User: The target is a cysteine-rich CPCC domain-containing protein from Streptomyces, possibly just one domain of it, and the binder is a nanobody.

Target sequence: MNKDPEYVCRICGFDFEDVATWECGFPQYVICICCGMESGLEDTDLEKVRNYRAEWVANGALWASPRHQPENWDVLAQMANISAGWR

Starting nanobody: QVQLVESGGGSVQAGGSLRLSCAASGRTDDSYVMAWFRQAPGKERENVAVILFFNDSTYYAESVKGRFTISRDNAKNTVYLQMNSLKPEDTAVYYCAAVDLRSLGSGYPDNYQYWGQGTQVTVSS

What is the site like?

Advisor: It combines helical surface, including target R50, R53, A54, V57, A58, L76 and M79, with loop residues such as G60, A61, Q69 and R87. Nonpolar side chains lie alongside positively charged arginines. Every structure and outcome here is a computed prediction, not a measurement. Numbering runs sequentially along each chain, without an antibody scheme.

The nanobody's CDR1 meets target V57 and L76, CDR2 reaches from A54 and A58 to M79 and R87, and CDR3 touches V57, G60, A61, Q69 and L76. Each candidate is compared with the working design, the best so far.

User: If the binder carries S57→W, does binding get stronger?

Advisor: No, it is predicted to weaken. This CDR2 serine only grazes target R50 and A54, and with tryptophan no reliable binding pose emerges. The large ring may not fit beside the helix.

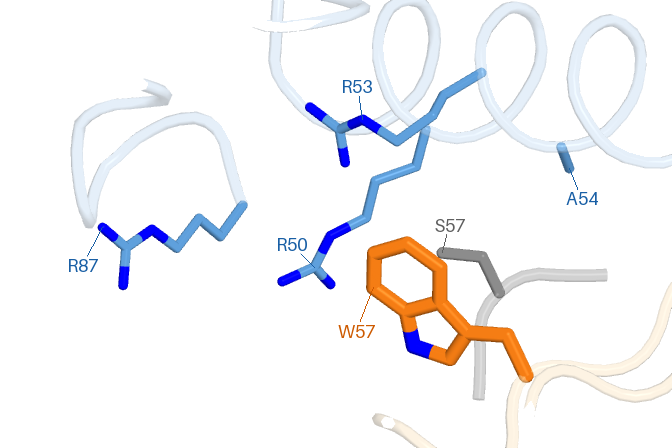
S57→W near target R50, R53, A54 and R87, with the old side chain gray, the new one orange and target residues blue. Throughout, dashed lines are the polar contacts of just the one model drawn; only those that persist from model to model count as bonds in the text.

User: Should I prioritize N111→K?

Advisor: No, predicted binding falls. The CDR3 asparagine brushes target N59 and G60, while the lysine variant has no dependable pose. A long, charged side chain may suit that turn poorly.

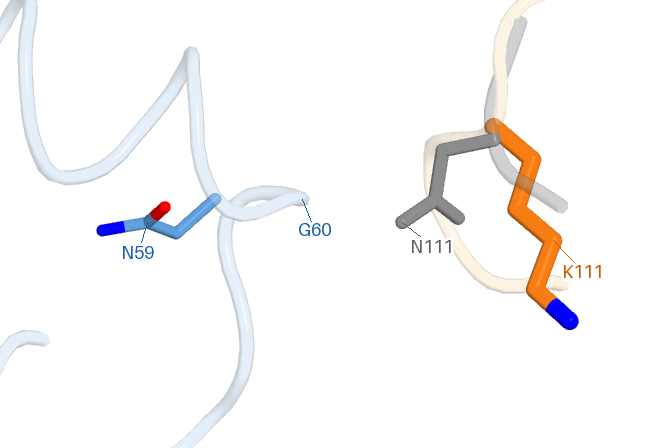
N111→K laid onto the working design's pose, beside target N59 and G60.

User: What happens with L52→F?

Advisor: Modelled binding deteriorates. The CDR2 leucine rests against target A54 and V57, and the variant cannot be placed confidently. Phenylalanine is also hydrophobic, so its size or flat shape is the likelier problem.

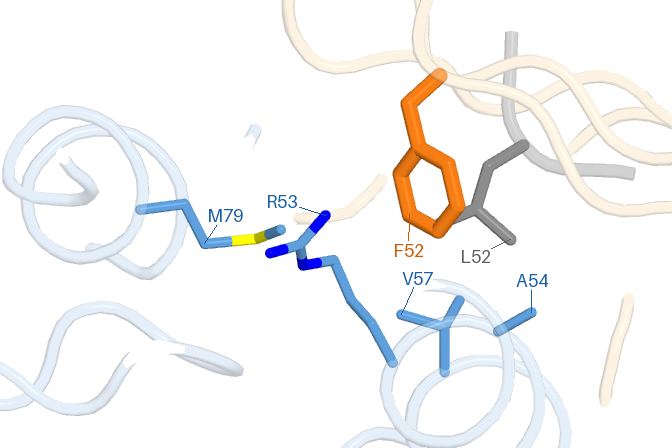
L52→F with target R53, A54, V57 and M79.

User: Is L101→S an upgrade or a downgrade?

Advisor: A predicted downgrade. This CDR3 leucine covers target V57, which a small polar serine probably cannot do, and the pose becomes uncertain. The starting nanobody remains the working design.

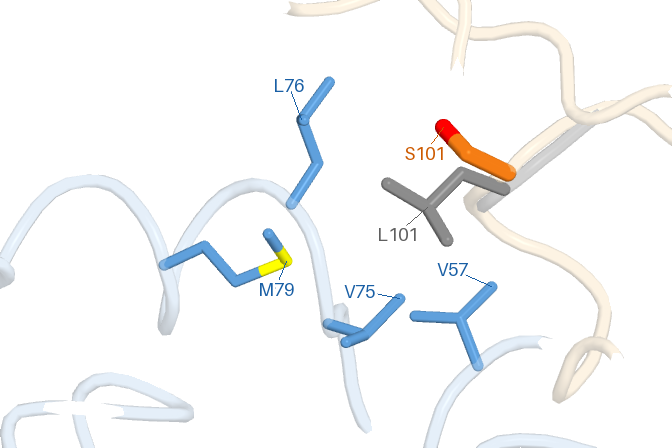
L101→S laid onto the working design's pose, near target V57, V75, L76 and M79.

User: Say we combine Y108→K, N111→P and Y112→W. Gain, loss or no real change?

Advisor: A large predicted gain, and all three are carried forward. In CDR3, Y108 has no steady contact, whereas K108 skims target N59, G60 and L62. Light touches at 111 and 112 become firmer packing, with P111 on target A58 and G60, and W112 on A58. In CDR2, N55 now meets target R87, and S57 leans on R50 and hydrogen-bonds to R53, though Y59 leaves A58.

Proline may stiffen the loop, and tryptophan offers a broad face to a small alanine, but no single substitution can take the credit.

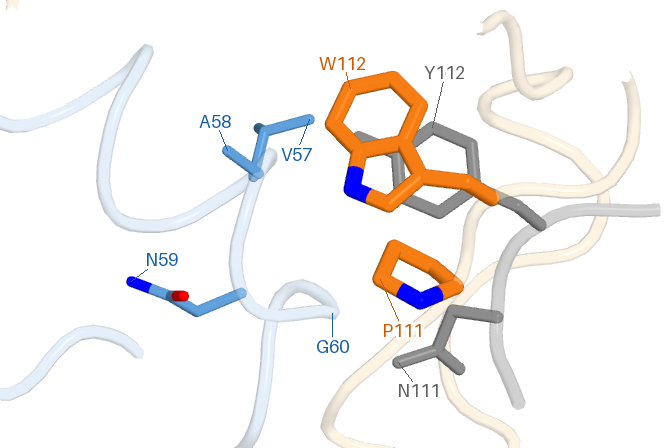
N111→P and Y112→W with target V57, A58, N59 and G60.

User: Would F54→Y make a stronger or a weaker candidate?

Advisor: Much weaker, the prediction suggests. The CDR2 phenylalanine lies against target L76 and M79. Tyrosine keeps M79, loses L76, and contacts R53 with a hydrogen bond. Meanwhile, binder S57 loses its bond to R53, and N55 loses target R87. The added hydroxyl may disturb more than it contributes.

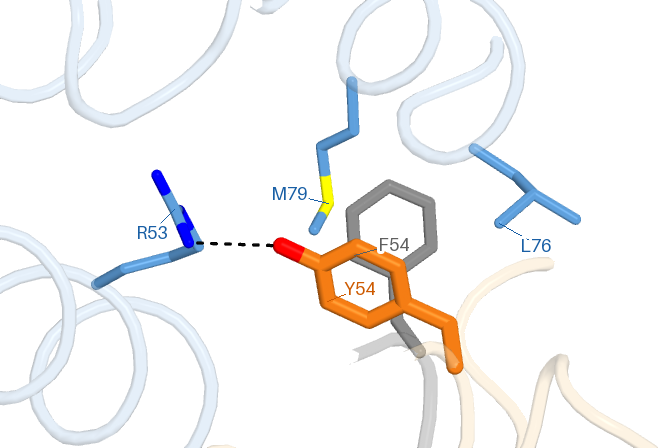
F54→Y with target R53, L76 and M79.

User: Do L101→Q, G107→N and P111→F together strengthen binding?

Advisor: No, it is expected to weaken sharply. Beforehand, L101 sits on target V57, G107 grazes L62, and P111 rests on A58 and G60. Afterwards, there is no trustworthy pose. A polar residue at 101 echoes the serine result, but replacing glycine or proline could also reshape CDR3.

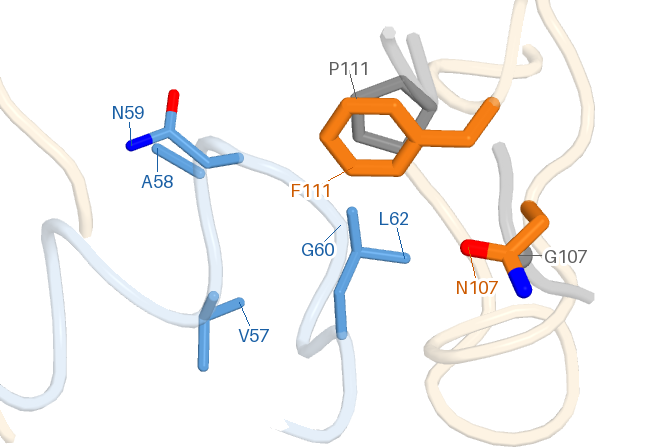
P111→F and G107→N with target V57, A58, N59, G60 and L62.

User: Is L104→F worth prioritizing?

Advisor: No, predicted binding falls steeply. The CDR3 leucine touches target A61, and phenylalanine adds V57 and G60. However, binder P111 loses target A58, and S57 loses its hydrogen bond to R53. The ring may gain its contacts by nudging the rest of the binder out of place.

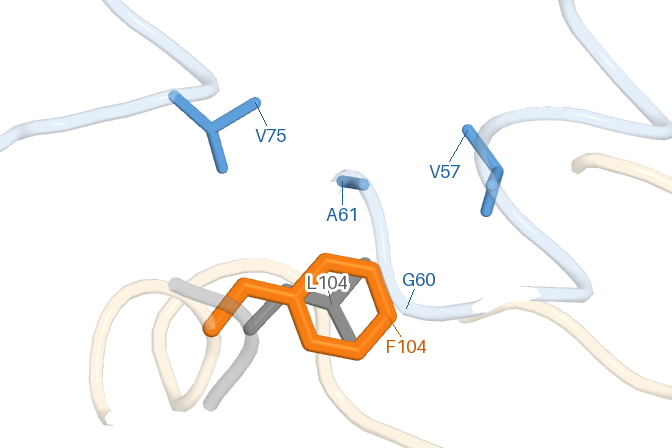
L104→F with target V57, G60, A61 and V75.

User: What does L104→I do to binding?

Advisor: Predicted binding improves, and I104 joins the working design. Isoleucine keeps target A61 and adds G60, without the losses seen with phenylalanine. It is the same size as leucine but branches nearer the backbone, which may suit this shallow stretch of loop.

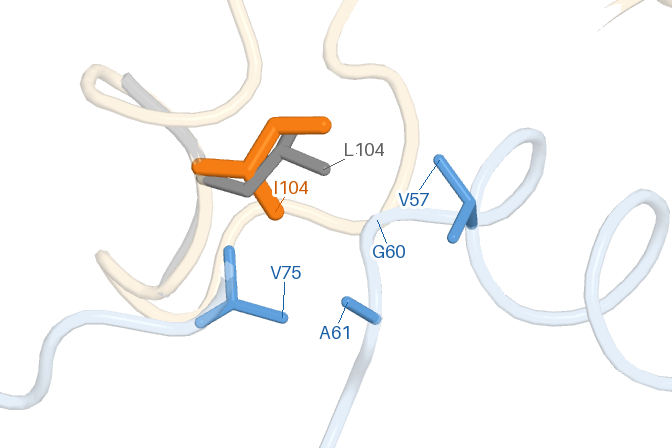
L104→I with target V57, G60, A61 and V75.

User: With I104 in place, is F54→Y an upgrade or a downgrade?

Advisor: A large downgrade in the prediction. Both rings touch target M79, and tyrosine again hydrogen-bonds to R53. No other contact is lost this time, so the contacts do not explain the drop, and the earlier losses cannot be the whole story.

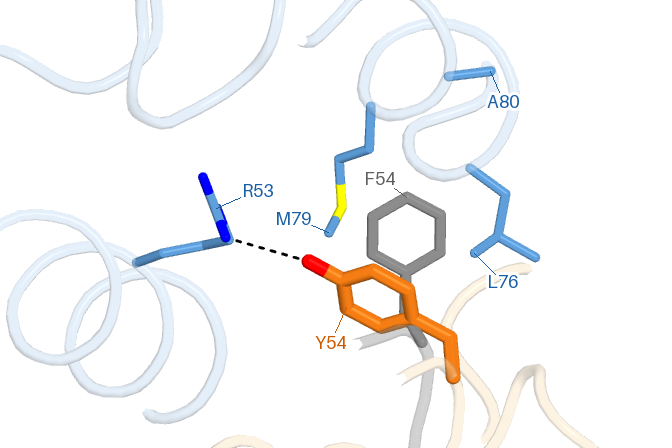
F54→Y with target R53, L76, M79 and A80.

User: Say we introduce N55→Q, S57→D and K108→Q. Gain, loss or neither?

Advisor: A predicted loss. Q55 retains the contact with target R87, and Q108 skims N59, G60 and L62 as lysine does. D57 stays against target R50 and replaces serine's hydrogen bond to R53 with a salt bridge. That looks favorable, so the contacts leave the loss unexplained, and any of the substitutions could be responsible.

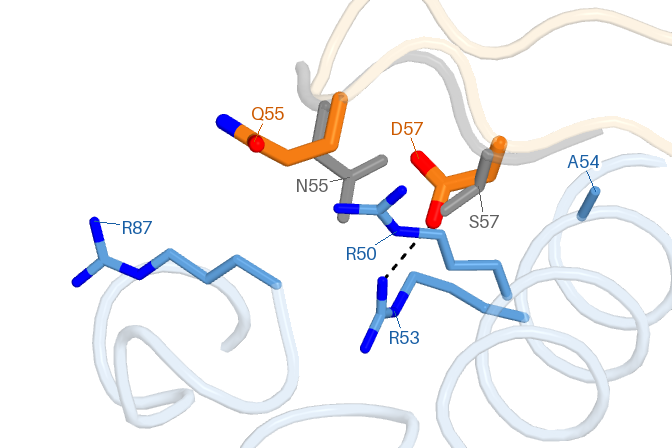
S57→D and N55→Q with target R50, R53, A54 and R87.

User: Is the P109→D candidate stronger or weaker?

Advisor: Neither; it seems equivalent in the model and is not kept. Proline and aspartate both only brush target A58, N59, G60 and L62. This CDR3 position probably contributes little directly.

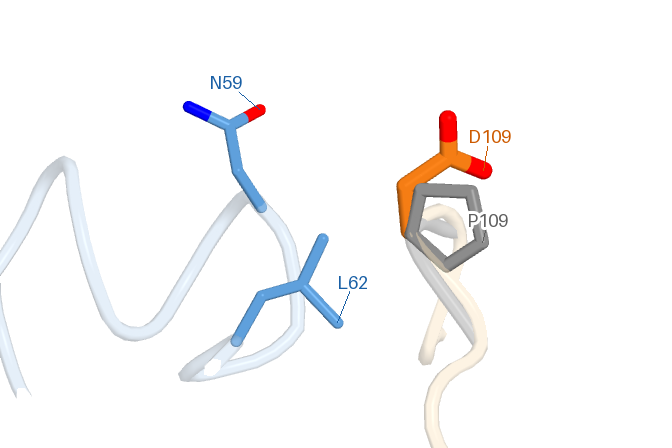
P109→D beside target N59 and L62.

User: If the binder carries N55→D, does it bind more strongly?

Advisor: Yes, according to the prediction, and D55 enters the working design. Like asparagine, it lies against target R87, but it adds a salt bridge with R53 and a hydrogen bond from its backbone to R50. Binder S57 gives up its bond to R53, while L101 gains target M79. Aspartate keeps nearly the same shape and adds a negative charge, which plausibly suits the surrounding arginines.

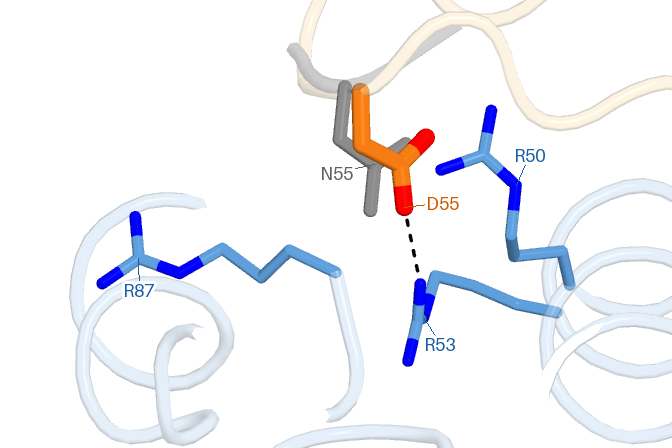
N55→D among target R50, R53 and R87.

User: Should I prioritize the combination of L52→M, D55→E and P111→S?

Advisor: No, computed binding drops greatly, with no convincing pose. The working design has L52 on target R53, A54 and V57, D55 among the arginines, and P111 on A58 and G60. Glutamate keeps the charge but is longer, and methionine and serine add flexibility. Their separate effects are unknown.

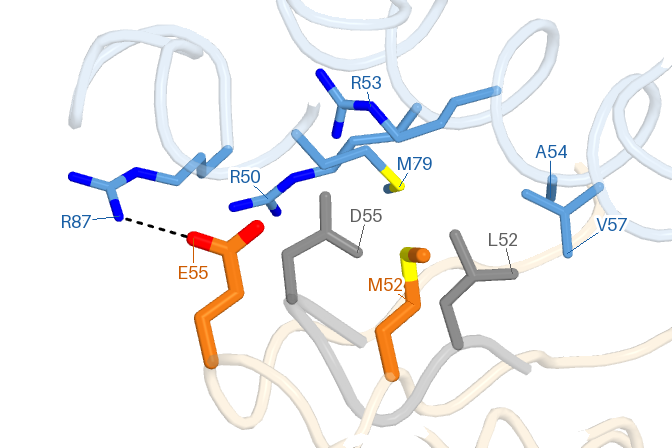
L52→M and D55→E with target R50, R53, A54, V57, M79 and R87.

User: What happens if we now go back with I104→L?

Advisor: Predicted binding stays about level, so I104 remains. Isoleucine touches target G60, A61 and V75, whereas leucine keeps only A61, and binder L101 also loses V75. Isoleucine's earlier advantage therefore appears to depend on the surrounding design.

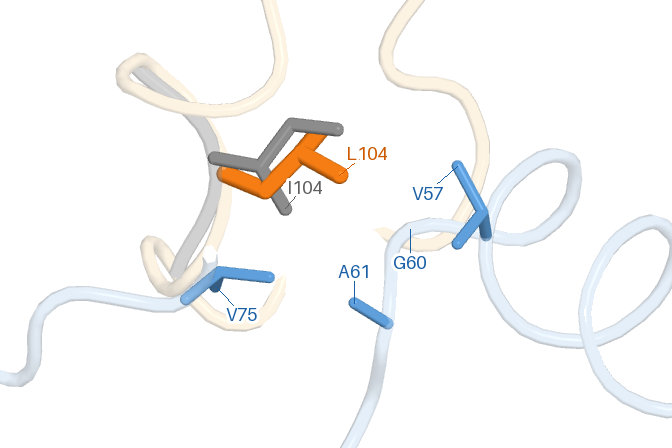
I104→L with target V57, G60, A61 and V75.

User: Is F54→L an upgrade or a downgrade?

Advisor: Neither; it is a predicted sideways move, and F54 stays. Leucine keeps target M79 but loses R87, while binder S57 regains its hydrogen bond to R53. Taken with the tyrosine results, this suggests that 54 needs a nonpolar side chain, though not necessarily a ring.

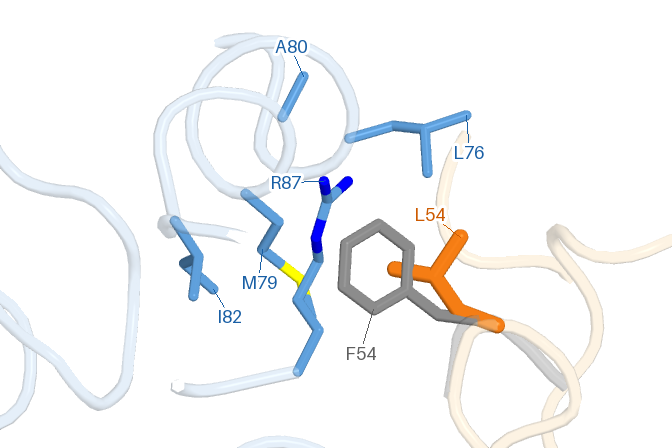
F54→L with target L76, M79, A80, I82 and R87.

User: Say we make S31→G, V33→A and L52→Y. Gain, loss or no real change?

Advisor: A heavy predicted loss. In CDR1, S31 meets target L76 and V33 meets V57, while L52 in CDR2 covers R53, A54 and V57. The variant has no well-defined pose. Trimming CDR1 may remove packing, and tyrosine recalls the unfavorable phenylalanine at 52, but the causes cannot be separated.

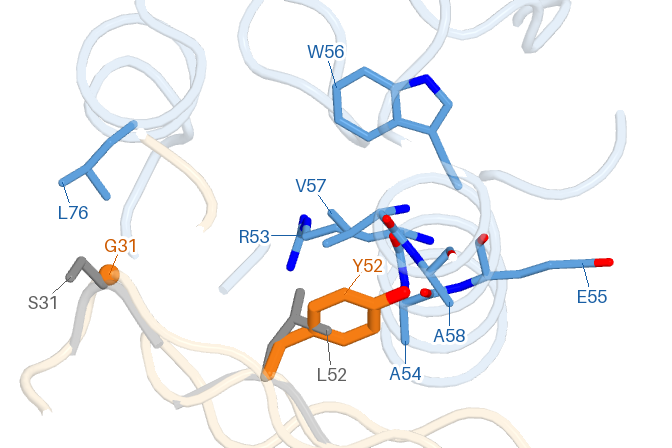
L52→Y and S31→G laid onto the working design's pose, near target R53, A54, V57 and L76.

User: Would S57→T be a stronger or a weaker candidate?

Advisor: Far weaker, as modelled. Threonine touches target R50 just as serine does, but binder D55 loses its backbone hydrogen bond to R50, and L101 loses target M79. Even an extra methyl group may shift CDR2, which fits the idea that tryptophan is too big here.

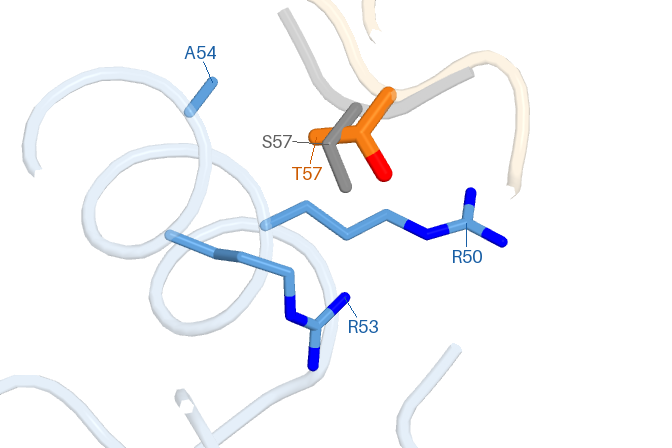
S57→T with target R50, R53 and A54.

User: Which design comes out best overall?

Advisor: The one carrying N55→D, L104→I, Y108→K, N111→P and Y112→W. Its predicted binding is far better than the starting nanobody's, and its modelled interface is confident.

Final sequence: QVQLVESGGGSVQAGGSLRLSCAASGRTDDSYVMAWFRQAPGKERENVAVILFFDDSTYYAESVKGRFTISRDNAKNTVYLQMNSLKPEDTAVYYCAAVDLRSIGSGKPDPWQYWGQGTQVTVSS

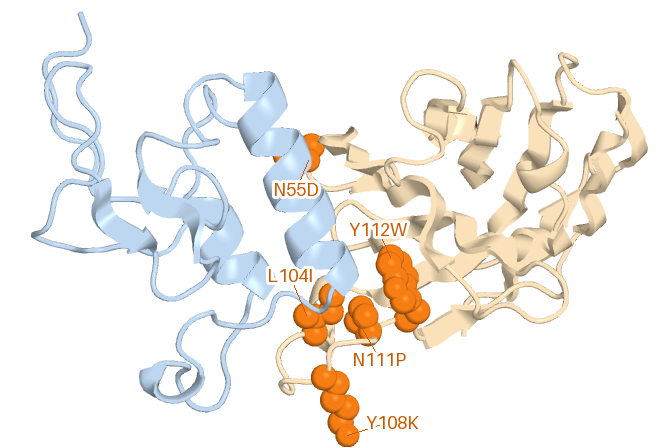
The whole final complex, with the target pale blue, the binder pale orange and side chains that differ from the start as orange spheres.

User: What does this target want from a binder?

Advisor: The predictions favor well-fitted nonpolar side chains around target V57. Binder V33 and L52 both touch it, and L101 spans V57, V75, L76 and M79. Phenylalanine or leucine at binder 54 suits target M79, and isoleucine or leucine at 104 suits the loop around A61.

At the target's arginines, they favor aspartate at binder 55, paired with R53, and a small serine at 57. Around target A58 and G60, they favor P111 and W112, the latter also hydrogen-bonding to the A58 backbone, though their benefit is seen only jointly with K108. Binder S31 and R102 on target L76, V50 on A58, Y59 on A54 and E55, and the G105 backbone bond to Q69 complete the interface, but none is tested alone.

The predictions argue against aromatic rings at binder 52 and 104, tyrosine at 54, larger residues at 57, polar residues at 101 and lysine at 111. An extra hydrogen bond or salt bridge does not by itself ensure better predicted binding; it seems to help only when the side chain also fits its surroundings.